# Substitutions in a helical minibinder against dUTP diphosphatase

The binder covers a largely helical surface of dUTP diphosphatase, along with an adjoining loop. Aromatic and aliphatic side chains share this patch with lysines and aspartates.

Target sequence: MIKRPENFEDILKLQKHLDESIHSSRKRTLGDIKKSMIAECIEFDEETPQSHKTWKTKPYNKEKELEELTDIWFFVAQMINYCNDNENLSILQIKNLNKYFSNDFSEYIEPNTLNILNIIFYLKGERTDYDYFKFLIMDLMVLTNQYGYRTYDILNCYWEKWQKNMKRIGKEWN

Starting binder, 63 residues: NDEDKKEKKKMMIKGFKELAKINMKILKAELDAEDDGDEEALKELEKLYDEEFEKLKEIYSYA

Structure prediction before any mutation:
Amino acid sequence: MIKRPENFEDILKLQKHLDESIHSSRKRTLGDIKKSMIAECIEFDEETPQSHKTWKTKPYNKEKELEELTDIWFFVAQMINYCNDNENLSILQIKNLNKYFSNDFSEYIEPNTLNILNIIFYLKGERTDYDYFKFLIMDLMVLTNQYGYRTYDILNCYWEKWQKNMKRIGKEWN
Amino acid sequence: NDEDKKEKKKMMIKGFKELAKINMKILKAELDAEDDGDEEALKELEKLYDEEFEKLKEIYSYA
């Protein structure tokens, strides 16, 4: 049933539906997903006050920052679904990954201890196991919290963007 | 300060040692759960995954 996501498991289901609806010119690989995610990490950085483009003076746009951060979460979900389809993750492991989509870890971490480069370097490896994704979700969620966003911000923005993407793909012929 | 930093480091090391024990129990329970839908093994796995989550939350509190 298609509904607004209430947790990360719902995001995984929505992402699977979206990915099955998309037509690609070639088969998408894990490497392709990782490259897309790295590119999105840089696009996210460009919308933050700490943008690597130090010469630009464009006004900060919090809505755009959240949109780029949420696109990173789209690729995390796509990567997890890819690995689940290749039997690298069990159903119980997928359900437990959902626990790490949580604001609970940010309470204890000093502000600005993680940055987007930490996420990018984490993506360099070729691991596809439960522990890898557990820490990826946990660290990305801590980073999300450090920028002032909570789980509900990601869930809401994900739903809005998912619906827009589906409208572009799911147009019926008449 | 240096004293707080040393204490946090000690607690983090202790936490990771305890996490390793939990992870070994998870591995055993996963192997046991492969046998014919053992409900007891699956219940133990759920409990252990909860313990893992709480331990990681504790460890992160020292960072």

The binder's second helix lies along the patch, running from target Leu92 past Tyr100 and Phe105 to Tyr108. All structures and binding outcomes here are computed predictions, not measurements. Each variant is made from, and compared with, the baseline, meaning the best design so far.

## E30N and L45I

Per the model, E30N with L45I probably leaves recognition of the target intact. In the binder's first helix, Glu30 only grazes target Gln93, and Asn30 has no lasting partner. In the second, Ile45 rests against target Leu92 as leucine does, one aliphatic side chain standing in for another. Neither is kept.

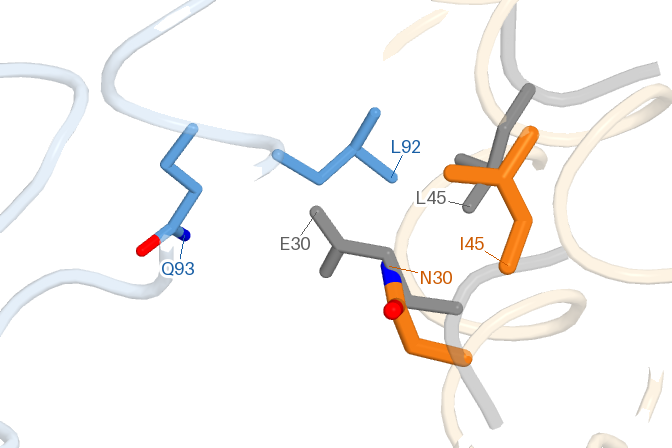
L45I and E30N near target Leu92 and Gln93, with old side chains gray, new ones orange and target residues blue. The close-ups each come from a single predicted structure, whose polar contacts are dashed; the text counts only contacts that most of the models share.

## Y49L and K57V

For Y49L with K57V, the predicted binding outlook is likely negative. Binder Tyr49 lies against target Leu92, Asn96 and Tyr130, while Lys57 meets target Phe105 and pairs with Asp104. The variant cannot be placed reliably. Losing either the broad ring or the charged side chain could be responsible, and the baseline stands.

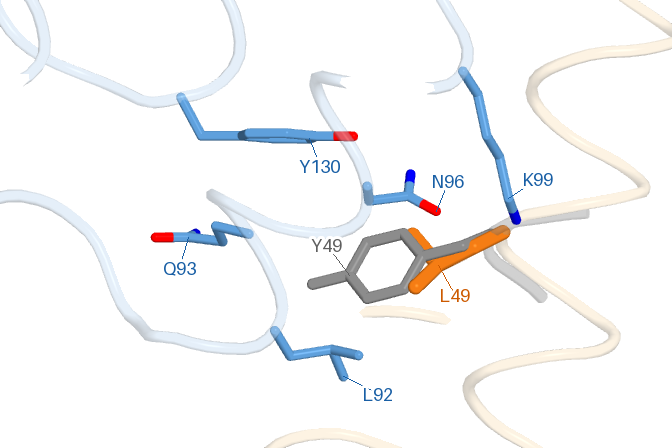
Y49L among target Leu92, Asn96 and Tyr130.

## E52K and F53Y

Introducing E52K and F53Y is expected to lower binding. Midway along the second helix, Glu52 hydrogen-bonds to target Tyr130 and forms a salt bridge with Lys134, while Phe53 sits against target Lys99, Tyr100 and Phe105. No dependable binding mode emerges, and the pair is dropped. Repulsion between the new lysine and target Lys134 is plausible, though this variant cannot separate the substitutions.

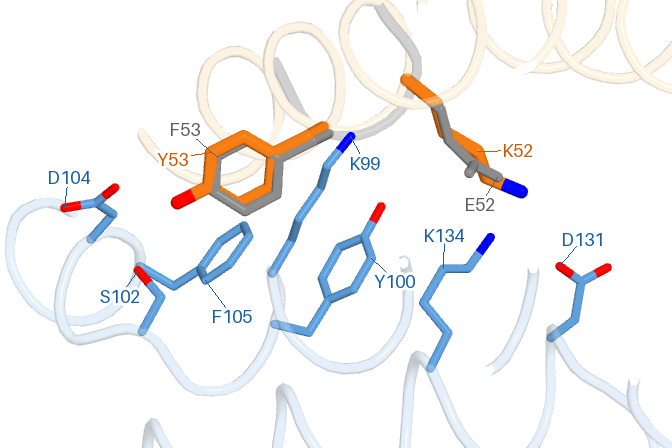
E52K and F53Y, laid onto the earlier design's pose, near target Tyr100, Phe105 and Lys134.

## F53Y and A63L

Against the baseline, F53Y with A63L is predicted to leave binding about the same. Binder Tyr53 keeps the ring's packing and adds hydrogen bonds to target Ser102 and Asp104, and the terminal Leu63 settles against target Ile109. Binder Lys57 loses its salt bridge to Asp104, perhaps offsetting these gains. Neither substitution is kept, but the tolerance of tyrosine points to E52K as the previous variant's problem.

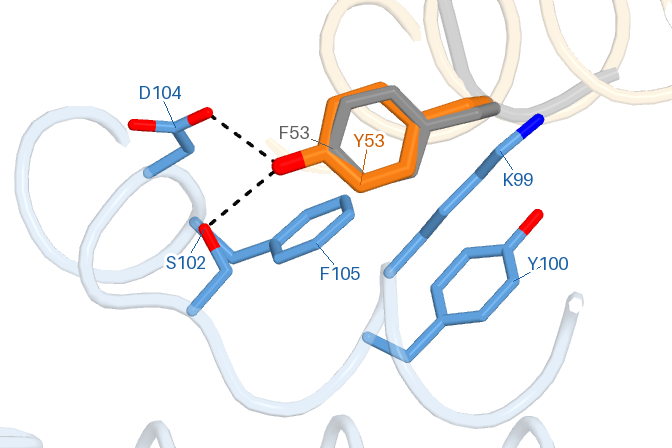
F53Y beside target Tyr100, Ser102, Asp104 and Phe105.

## L45T and K57N

With L45T and K57N in place, the target is predicted to be engaged about as well as by the baseline. Binder Thr45 still meets target Leu92. Asn57 stays against target Phe105 and trades the Asp104 salt bridge for a hydrogen bond to Tyr108, so that charge pair appears replaceable. The starting design remains the baseline.

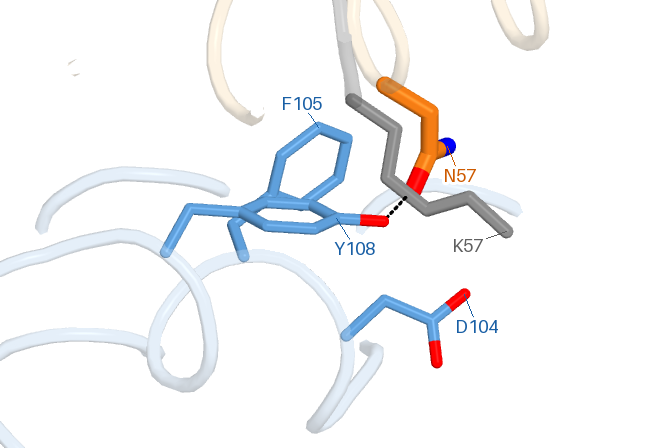
K57N beside target Asp104, Phe105 and Tyr108.

## L56S

For the L56S variant, predicted binding is enhanced. Leu56, on the second helix, contacts target Tyr100, Lys134 and Phe135, whereas serine hydrogen-bonds to Lys134 and touches Met138. Its neighbors adjust too: the backbone of binder Phe53 gains a hydrogen bond to target Tyr100, and binder Tyr60 reaches target Val142. A small polar residue may let the helix seat more closely while giving the lysine a partner. L56S is carried forward.

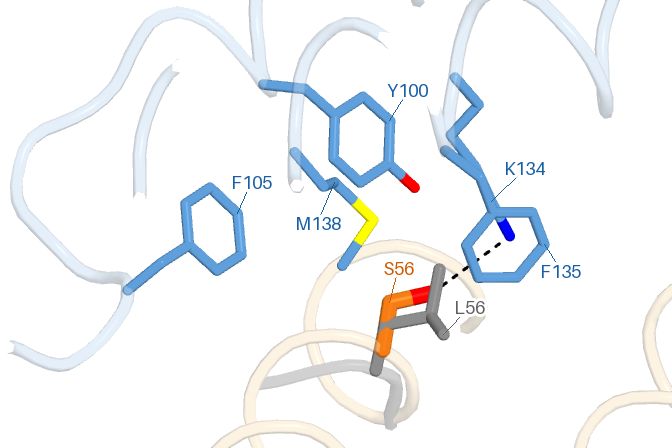
L56S among target Tyr100, Lys134, Phe135 and Met138.

## F53I and A63V

Per the model, F53I with A63V probably impairs recognition severely. No reliable placement is found, and both are discarded. Binder Ala63 only brushes target Tyr108, so suspicion falls on position 53. A β-branched isoleucine is unlikely to reproduce the packing of a flat ring against target Tyr100 and Phe105.

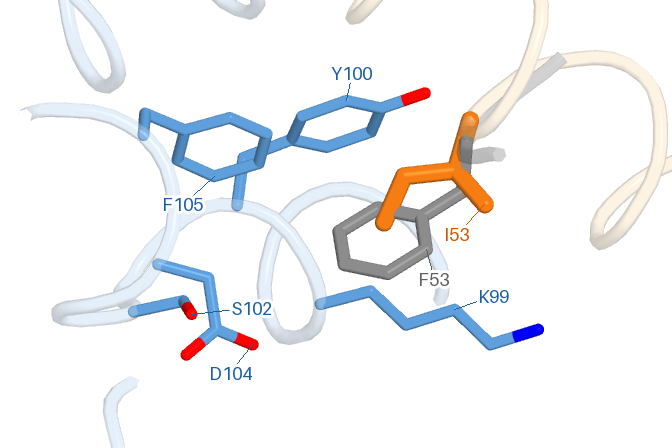
F53I beside target Lys99, Tyr100 and Phe105.

## F16W and S61I

The computed binding outlook for F16W with S61I is likely negative. Trp16, on the first helix, retains phenylalanine's contact with target Phe135. Ile61, on the second, makes fuller contact with target Tyr108 than serine does. These contacts do not explain the decline, and neither substitution is kept.

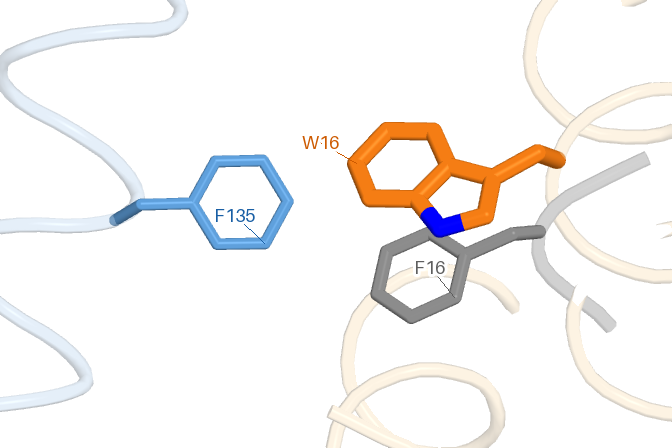
F16W beside target Phe135.

## K21I and A63L

Introducing K21I and A63L is predicted to raise binding. Position 21, in the first helix, has no persistent target contact with either side chain. Binder Leu63 skims target Tyr108, as alanine does, and now Thr113 as well. So small a change in contacts leaves the gain unexplained, and neither substitution can claim it alone. Both join the baseline.

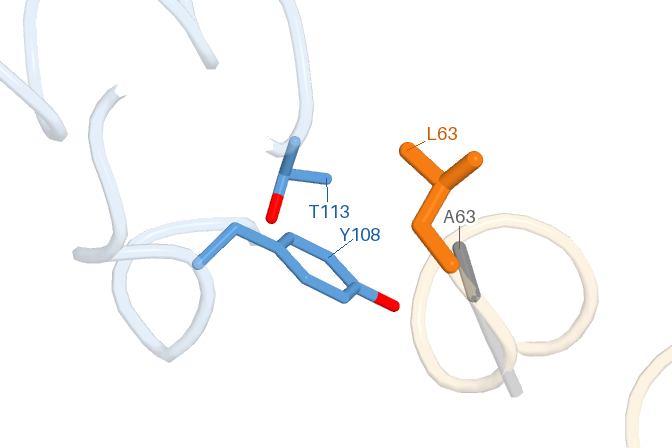
A63L near target Tyr108 and Thr113.

## F53M and Y62L

Against the baseline, F53M with Y62L is predicted to make a much poorer binder. The variant finds no convincing position on the target and is dropped. Binder Tyr62 has no stable target contact, so the likelier cause is again the loss of the Phe53 ring, which flexible methionine may replace poorly. An indirect role for Tyr62 remains possible.

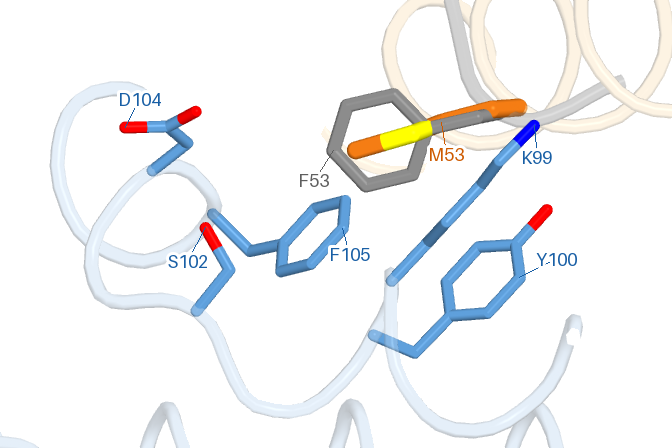
F53M beside target Lys99, Tyr100 and Phe105.

## S56M and Y62I

With S56M and Y62I in place, modelled engagement is far worse than the baseline's. The complex becomes uncertain, and neither is kept. Methionine lacks the hydroxyl that binder Ser56 offers target Lys134, and it may crowd the site. Yet the similarly sized leucine fits in the starting design, and both variants that replace binder Tyr62 fare very badly, so position 56 cannot take all the blame with any certainty.

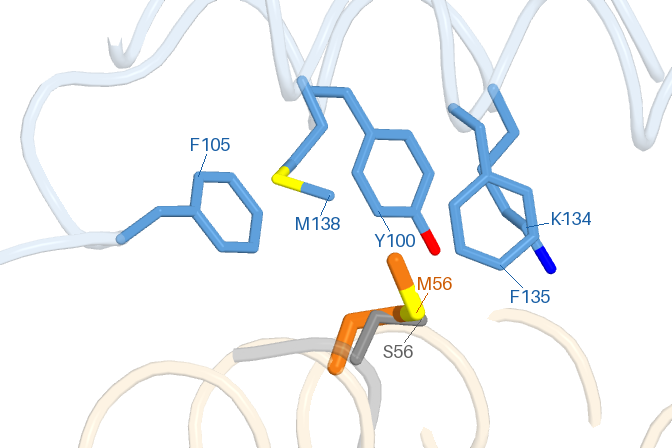
S56M among target Tyr100, Lys134 and Met138.

## I26M and L31K

For the variant with I26M and L31K, computed binding is enhanced. Both lie in the first helix, where Met26 just reaches target Tyr130 and position 31 remains without a steady partner. Binder Glu52 gains hydrogen bonds to target Asn96 and Tyr100, while binder Leu45 and Tyr49 release target Leu92, and Tyr49 also leaves Tyr130. A small resettling around Glu52 may account for the gain, though neither substitution is isolated. Both are carried forward.

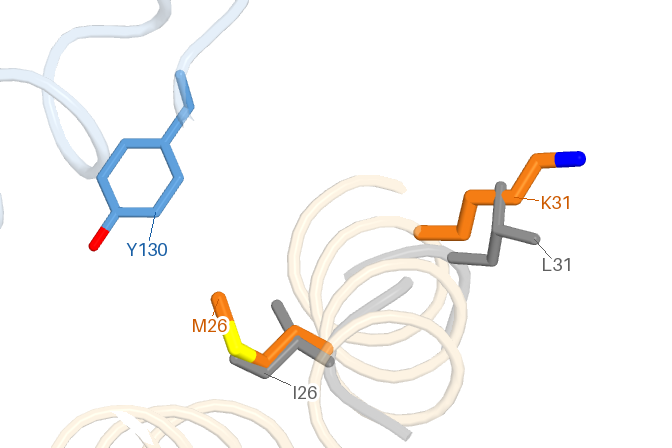
I26M and L31K, shown with target Tyr130.

## F53Y

Per the model, F53Y alone probably leaves recognition intact. The binder's ring keeps its contacts with target Lys99, Tyr100 and Phe105, and the hydroxyl adds a hydrogen bond to Asp104. That bond may do no more than repay the cost of taking the hydroxyl out of water. The baseline keeps Phe53.

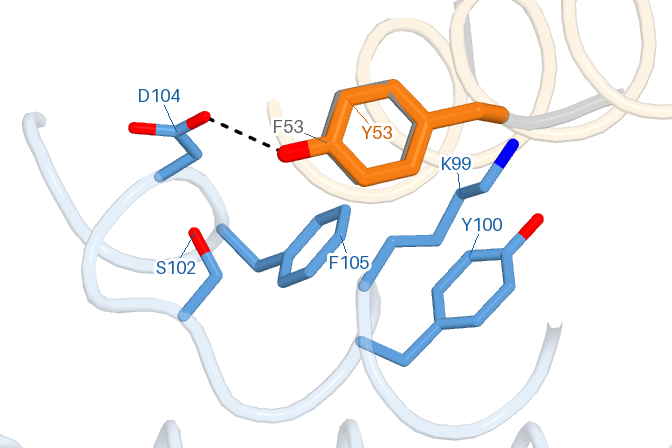
F53Y with target Lys99, Tyr100, Asp104 and Phe105.

## Y49N and E52V

For Y49N with E52V, the modelled binding outlook is likely negative. In the baseline, binder Tyr49 rests on target Asn96, and Glu52 ties together target Asn96, Tyr100, Tyr130 and Lys134. The variant docks differently, with Asn49 against target Gly125 and Val52 against target Tyr122. Valine cannot sustain the polar network, which may be why the binder moves. Both are discarded.

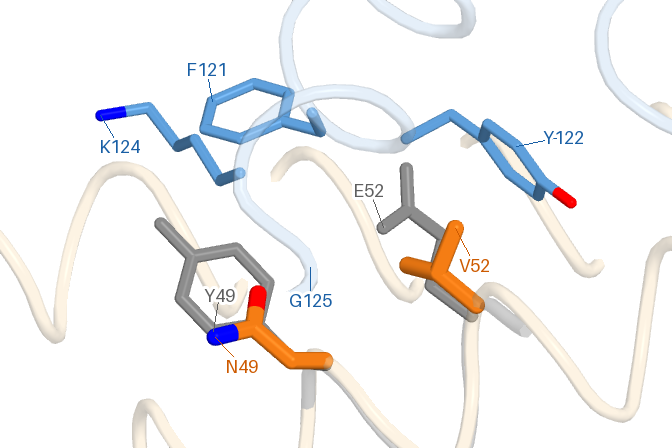
E52V and Y49N near target Tyr122 and Gly125, with the old binder laid onto the new pose.

## M26I and E52Y

Introducing M26I and E52Y is expected to lower binding. The binder again shifts: Ile26 meets target Phe121 instead of Tyr130, and Tyr52 leaves the glutamate's partners for target Asn118, Phe121 and Tyr122. Earlier baselines hold the original site with Ile26, so the lost carboxylate is the more probable cause of the move. The baseline is unchanged.

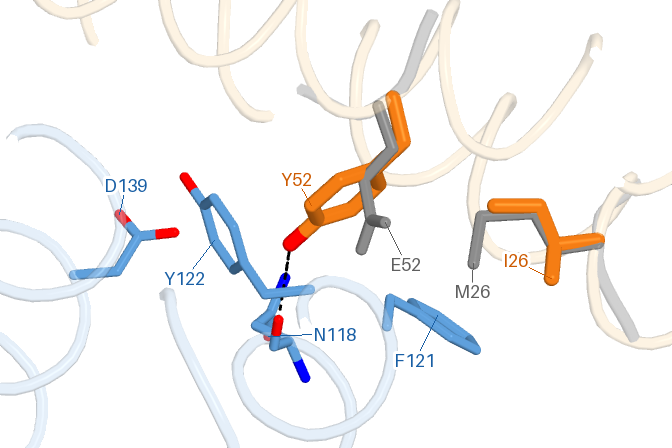
E52Y and M26I near target Asn118, Phe121 and Tyr122, with the old binder laid onto the new pose.

## N23K and D32K

Against the baseline, N23K with D32K is predicted to make a better binder. On the first helix, Asn23 hydrogen-bonds to target Asp131, and Lys23 turns this into a salt bridge. The positive charge may also ease the close approach of that aspartate to binder Glu52. Position 32 has no lasting target contact before or after, although its charge reversal could contribute. Binder Leu45 and Tyr49 regain target Leu92, while Glu52 loses its bond to target Asn96. Both substitutions are kept.

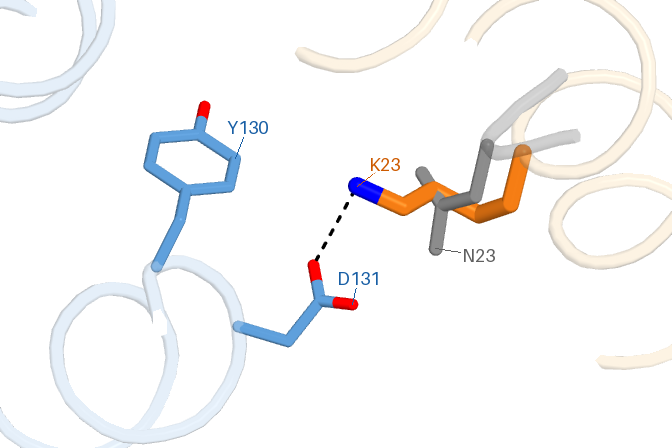
N23K beside target Tyr130 and Asp131.

## The final design

This last variant is the best overall. It carries K21I, N23K, I26M, L31K, D32K, L56S and A63L, has a confidently modelled interface, and is predicted to bind far better than the starting design.

Final sequence: NDEDKKEKKKMMIKGFKELAIIKMKMLKAEKKAEDDGDEEALKELEKLYDEEFEKSKEIYSYL

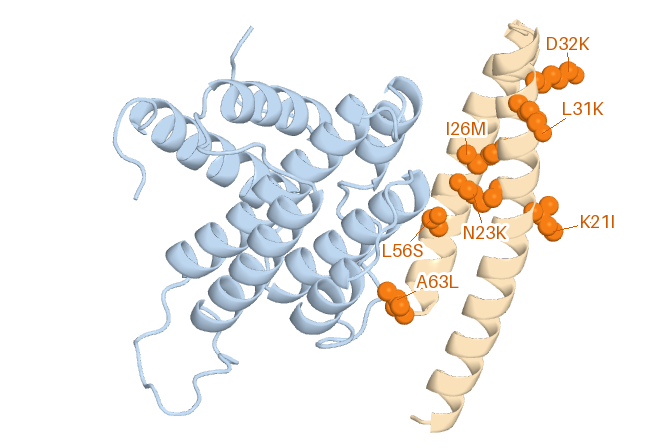
The final complex, with the target pale blue, the binder pale orange and side chains that differ from the start as orange spheres.

## What this target wants from a binder

The predictions favor a second helix with glutamate at 52, facing target Tyr130 and Lys134, and an aromatic ring at 53, against target Tyr100 and Phe105. Phenylalanine and tyrosine serve about equally there. At binder position 56 they favor a small hydrogen-bonding residue, serine being the only improvement isolated by a single substitution.

Around this center, binder Tyr49 covers target Leu92, Asn96 and Tyr130, and binder Tyr60, never varied, spans target Phe105, Phe135, Met138 and Val142. The first helix adds Phe16 against target Phe135 and Lys23 opposite target Asp131. Binder positions 45 and 57 tolerate some change.

The main things to avoid, by these predictions, are removing the carboxylate at 52 and losing the ring at 53. Added bulk at 16, 56 or 61 and replacement of binder Tyr62 also look risky, although these warnings rest largely on paired substitutions.